Side chains at the interface of a Pop8 minibinder

A protein surface that mixes greasy side chains with charges, amides and exposed backbone poses an awkward problem: a binder must cover the nonpolar parts without leaving polar groups stranded away from water. One such site lies on the ribonucleases P/MRP subunit Pop8-like domain-containing protein from Hanseniaspora, the target of this 84-residue helical minibinder.

Target sequence: MRSDDWYIYKLKLSTMTMEDSDIVIDDITWKQFIIQALGKTHGLFGQGVEQHILDTKKILIAEEYMNIAYVQVSKIDDKVFGNAINTYINYSLIDDKPLVCTVLQKTDEFEKLEVNEEEKLWKKKLLEKLEEQ

Starting binder: GILKKIDGLMYDFQLFFFMVEKSGNPTDAQVGELRSILSEIDFYLQEYKAKHPGDPVLAHIQKIYDRFQKKADELQAEVERANQ

Predicted structure:
Amino acid sequence: MRSDDWYIYKLKLSTMTMEDSDIVIDDITWKQFIIQALGKTHGLFGQGVEQHILDTKKILIAEEYMNIAYVQVSKIDDKVFGNAINTYINYSLIDDKPLVCTVLQKTDEFEKLEVNEEEKLWKKKLLEKLEEQ
Amino acid sequence: GILKKIDGLMYDFQLFFFMVEKSGNPTDAQVGELRSILSEIDFYLQEYKAKHPGDPVLAHIQKIYDRFQKKADELQAEVERANQ
């Protein structure tokens, strides 16, 4: 499925410390990070960006546990969202540690979204949900 | 200033909306809280508009406000379906 209206971002949050394997970033913290990134970098225009967290999870990638979020973003808002996520550093949500977001993947073609073996059922169910919308 | 208050209220709306949506069981009281935040945004928008009637930011704030009202309307419909 290719979308005319949105991208899916696969995002990683990390503190760039050895403690990252022990840290769990829940969906509320992910939402706070995203809204703060948008608001801090773009003010009121950032507050209007359409973004929807599809899921958050801690998964094993390349022998490292990573805190991952899958986020649906309107194509209209992509430049603002991408700039905010790539430039914002948060110092308050995980104690005073620098929290940095990395874009692992961005795609408008759902089939190209790379997932691990454990996520394949989730990805299939998500496709069914997106096609019903 | 007024725009900073609007900015903070928009943050509050988005976070609270996310928490309500995540719960999967929205209530009339929660929709009411979202509507209260929107009423405050509208109040400050009208105050800013009275002081700066030609500012292009007004159209942007209105567009965001209208979208947030639509989100609240969708949650309200969900509450009504759950009550059937």

All structures and binding effects here are computed, and none has been measured. Each design makes one substitution in the reference, the best binder so far, which is initially the starting sequence.

What does K22Y do in the binder's first helix, where Lys22 forms a salt bridge with target Asp27?

Prediction: The design ranks lower. Tyr22 still touches Asp27, but its neutral ring apparently offers nothing to replace the charge pairing.

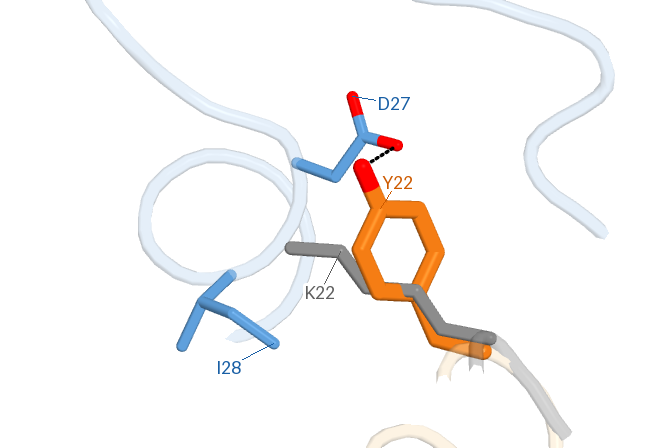
K22Y near target Asp27 and Ile28, with the old side chain gray, the new one orange and target residues blue. Dashes in these pictures mark polar contacts in a single prediction; only those that persist from model to model count as bonds in the text.

And K22L, which trades the same salt bridge for an aliphatic side chain?

Prediction: Predicted binding is unchanged, and Lys22 stays. Leu22 rests against target Asp27 and Ile28, so added nonpolar contact may offset the lost charge.

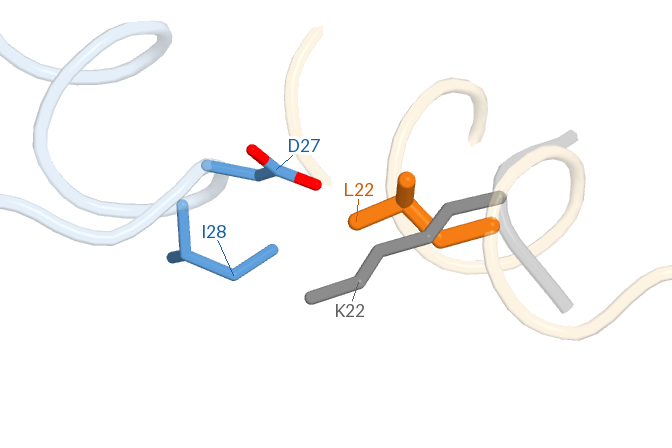
K22L beside target Asp27 and Ile28.

In the third helix, binder Arg67 lies against target Gly48 and Glu50, hydrogen bonding to the glycine's backbone and pairing with the glutamate's charge. What follows from R67Y?

Prediction: The modelled interface deteriorates sharply, leaving no reliable bound arrangement. A rigid ring probably cannot fit or bond as flexible arginine does.

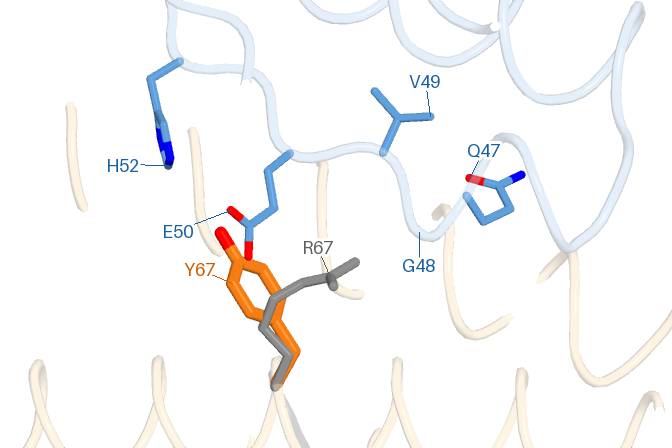
R67Y overlaid on the reference pose, near target Gly48 and Glu50.

How does Y11F fare, removing the hydroxyl from a first-helix tyrosine that touches target Ile35 and Gln36 and hydrogen bonds to the latter?

Prediction: It ranks about level with the reference, which keeps Tyr11. Phe11 contacts target Gln32, Ile35 and Gln36, suggesting that ring packing can suffice without the hydrogen bond.

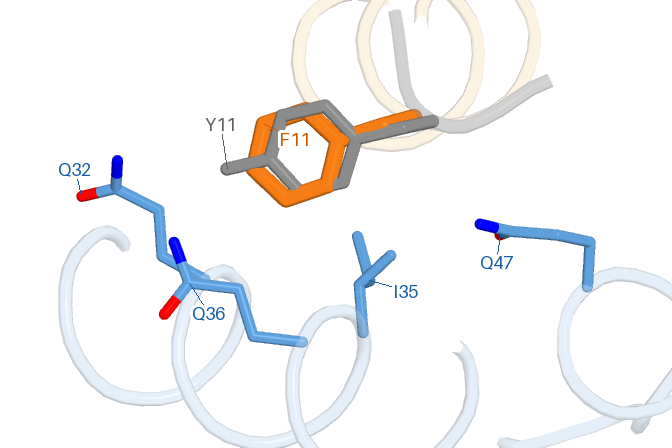
Y11F among target Gln32, Ile35 and Gln36.

Binder Ile6, in the first helix, only grazes target Leu44. Does I6V matter?

Prediction: Expected affinity is much the same, and Ile6 remains. Valine also just brushes Leu44, as suits a seemingly peripheral position. Binder Tyr11 gains a hydrogen bond to target Gln32 without evident benefit.

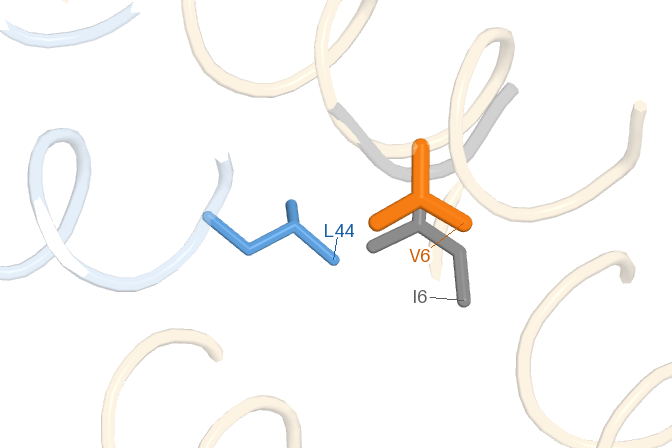
I6V next to target Leu44.

What about Y11L, which puts a branched side chain where the binder's ring meets target Ile35 and Gln36?

Prediction: This substitution is predicted to weaken binding. Leu11 keeps Ile35 but loses both packing and hydrogen bonding with Gln36, probably because it lacks the reach of either aromatic residue.

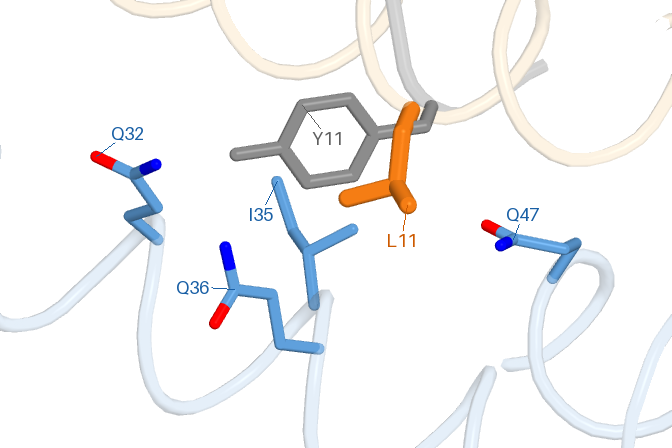
Y11L with target Gln32, Ile35 and Gln36.

Phe18, on the binder's first helix, nestles among target Asp27, Ile28, Lys31 and Ile53. What happens with F18Q?

Prediction: The design ranks far lower and cannot be placed on the target with confidence. A polar amide is likely a poor substitute for a broad nonpolar ring beside these isoleucines.

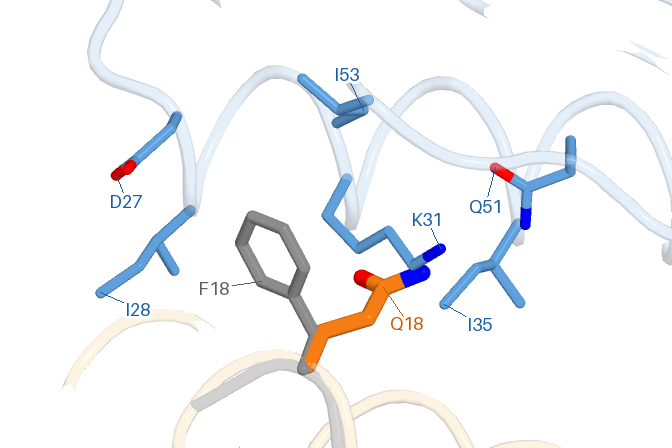
F18Q overlaid on the reference pose, near target Asp27, Ile28, Lys31 and Ile53.

What is the effect of K71L, at a third-helix lysine in glancing contact with target His52?

Prediction: Predicted binding is reduced. Leu71 makes no consistent contact with the target, though losing so faint a touch hardly explains the result.

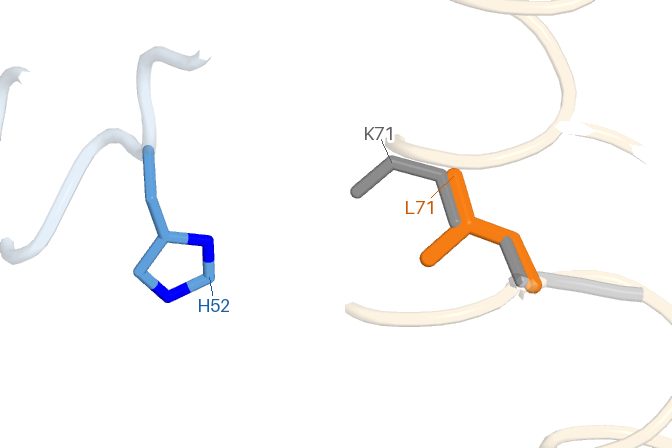
K71L near target His52.

Binder Leu15 sits in the first helix against target Lys31 and Gln32. How does L15H compare?

Prediction: It is expected to reduce affinity greatly, and the binder's placement becomes uncertain. Leucine may cover the carbon stems of those target side chains in a way that a polar ring cannot.

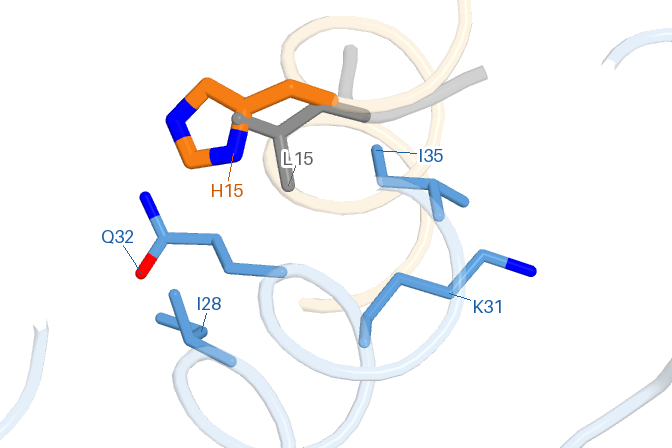
L15H among target Ile28, Lys31, Gln32 and Ile35.

What comes of I64V, trimming the third-helix isoleucine that lies over target Gly48?

Prediction: The modelled interface improves, and this design becomes the reference. Val64 still covers Gly48, while binder Val57 now meets target Phe45. The shorter side chain may let the helix settle closer.

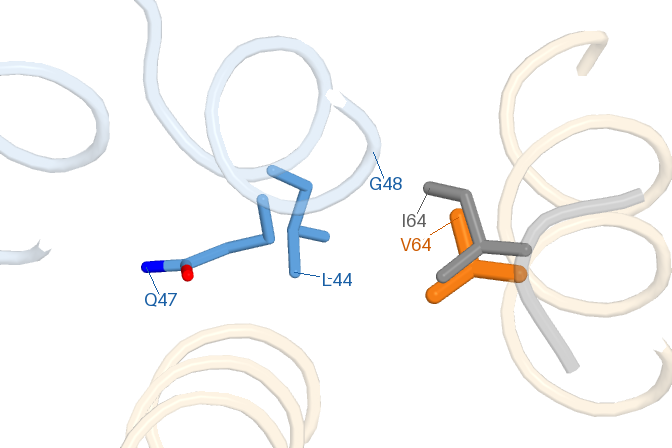
I64V beside target Leu44, Gln47 and Gly48.

One turn away, binder His60 touches target Phe45 and hydrogen bonds to the backbone of target Leu44. Where does H60Y rank?

Prediction: It ranks higher and is carried forward. Tyr60 packs against both residues and hydrogen bonds to the target backbone at Phe45 and Gly48. Binder Gln14 gains a bond to the backbone of target Gln47, while binder Leu3 leaves Leu44. The larger ring plausibly fills the space better, but this design cannot separate packing from hydrogen bonding.

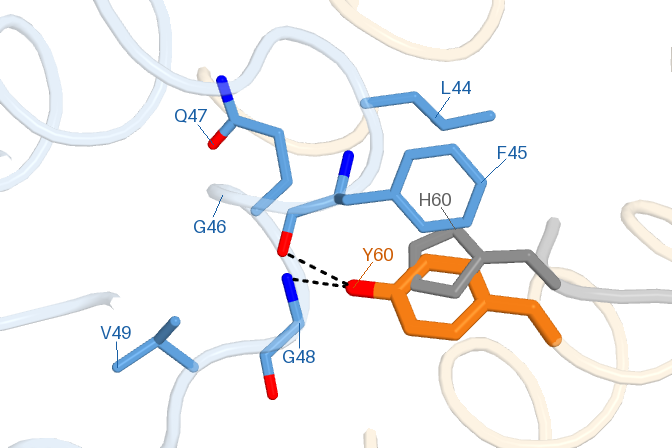
H60Y with target Leu44, Phe45 and Gly48.

How does L15F play out, enlarging the binder leucine beside target Lys31 and Gln32 while keeping it nonpolar?

Prediction: The modelled interface deteriorates. Phe15 touches target Ile28 and Gln32, but binder Tyr11 loses its hydrogen bond to target Gln36, and binder Gln14 its contact with target Ile35. The extra bulk seems to disturb its neighbors.

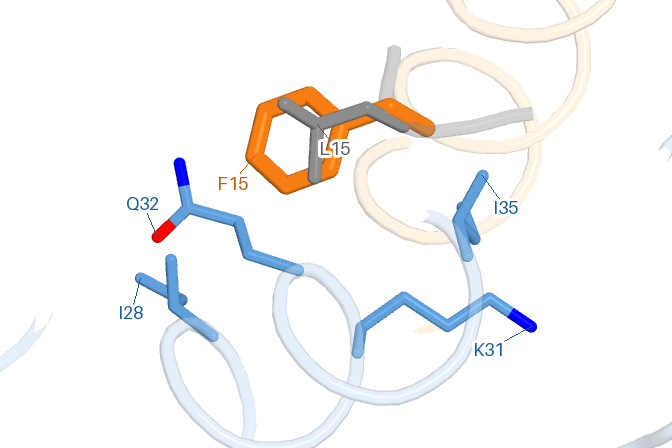
L15F near target Ile28, Lys31, Gln32 and Ile35.

Binder Arg67 still bonds to the backbone of target Gly48 and pairs with target Glu50. What does R67L change?

Prediction: Binding is predicted to weaken. Leu67 touches Glu50 but makes neither polar interaction, and binder Tyr60 loses its packing against target Leu44. Together with R67Y, this suggests a need for a long, flexible hydrogen bond donor.

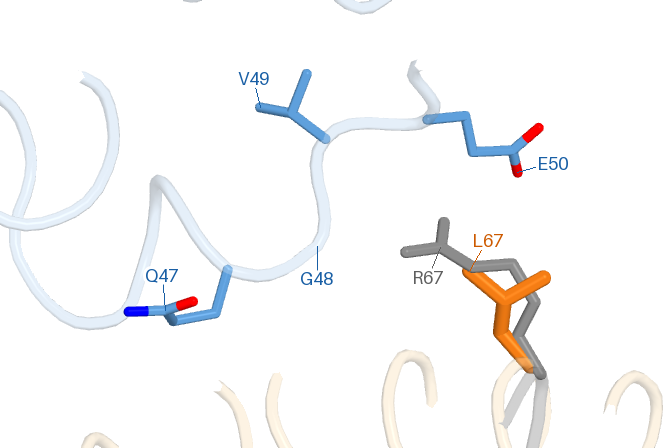
R67L beside target Gly48 and Glu50.

In the first helix, binder Asp7 contacts target Leu44 and hydrogen bonds to target Gln47. What if D7E lengthens it by one carbon?

Prediction: The substitution is expected to enhance affinity and joins the reference. Glu7 lies against target Gly43 and Leu44 without the Gln47 bond. Binder Tyr60 gains a bond to the Leu44 backbone, while binder Arg67 loses its salt bridge to target Glu50. Longer reach may improve the fit, although these mixed changes leave the cause unclear.

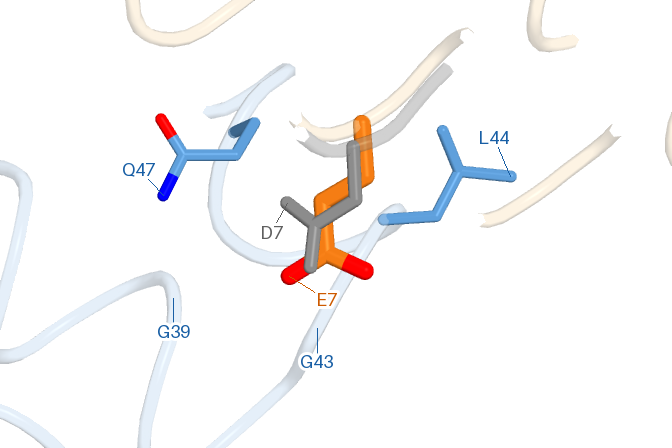
D7E with target Gly43, Leu44 and Gln47.

Binder Leu15 now rests against target Gln32. How does L15N, an amide of similar shape, affect the design?

Prediction: It ranks far lower, with no dependable placement on the target. Alongside L15H and the milder loss with L15F, this suggests that polarity costs more here than extra bulk.

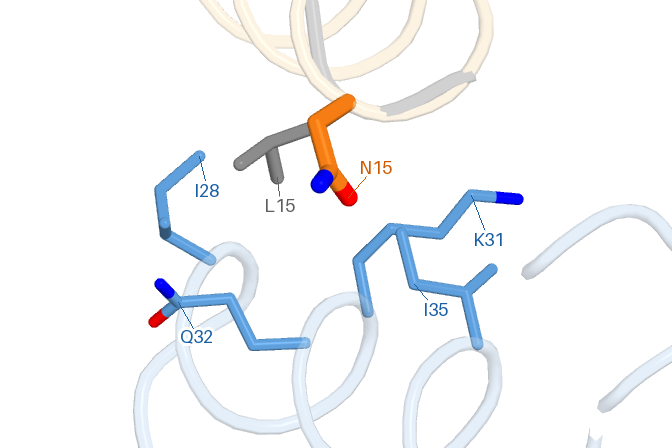
L15N overlaid on the reference pose, near target Ile28, Lys31, Gln32 and Ile35.

Does K70R make a difference, at a third-helix lysine with no lasting target contact?

Prediction: The ranking holds roughly steady, and Lys70 is retained. Arg70 also stays clear of the target, presumably giving the swap little to act on.

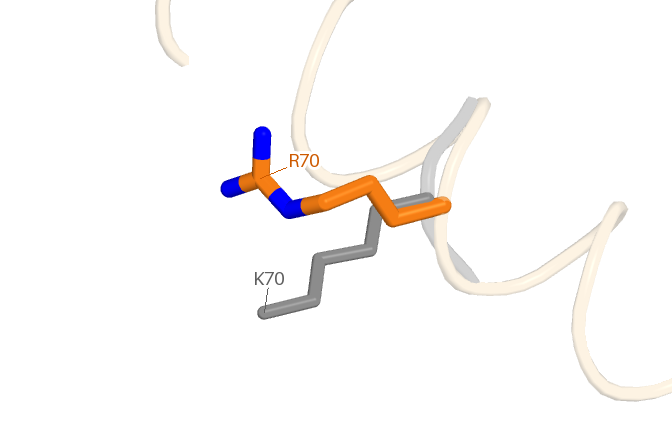
K70R, with no target residue close enough to be drawn.

Binder Tyr60 covers target Leu44 and Phe45 and hydrogen bonds to the backbone of both, as well as that of Gly48. What happens when Y60F removes its hydroxyl?

Prediction: Predicted binding is essentially unchanged, so Tyr60 stays. Phe60 lacks those bonds but touches all three residues, and binder Ile6 now lies against target Leu44. The advantage over histidine may therefore come mostly from ring packing.

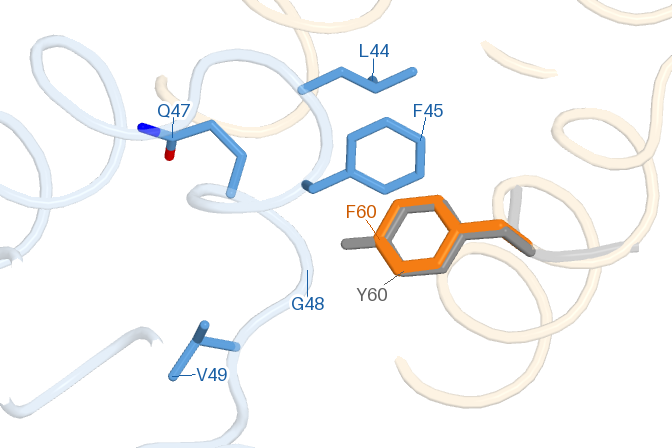
Y60F with target Leu44, Phe45 and Gly48.

The best design overall combines D7E, H60Y and I64V. It ranks far higher than the starting binder, and its interface is predicted with confidence.

Final binder: GILKKIEGLMYDFQLFFFMVEKSGNPTDAQVGELRSILSEIDFYLQEYKAKHPGDPVLAYIQKVYDRFQKKADELQAEVERANQ

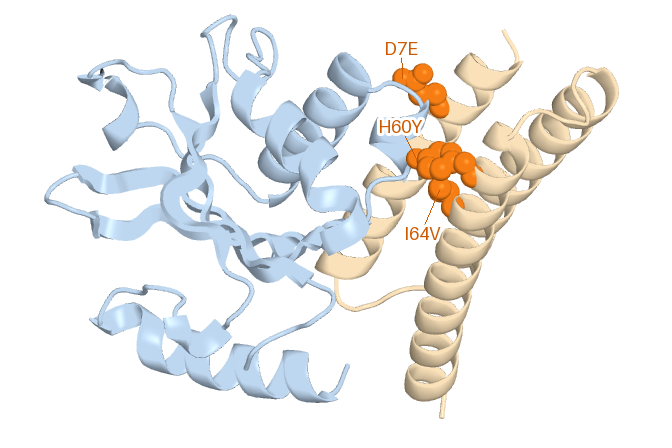
The final complex, with the target pale blue, the binder pale orange and the side chains changed by D7E, H60Y and I64V as orange spheres.

The predictions favor a binder whose first helix offers an aromatic ring at position 11 for target Ile35 and Gln36, leucine at 15 beside target Gln32, and phenylalanine at 18 against target Ile28 and Ile53. Glutamate is preferred to aspartate at 7, and lysine or leucine serves at 22. On the third helix, they favor tyrosine or phenylalanine at 60 over target Leu44 and Phe45, compact valine at 64 over target Gly48, and arginine at 67 to reach that glycine's backbone. They argue most strongly against polar replacements at 15 or 18 and tyrosine at 67, and also against phenylalanine at 15, tyrosine at 22, and leucine at 11, 67 or 71.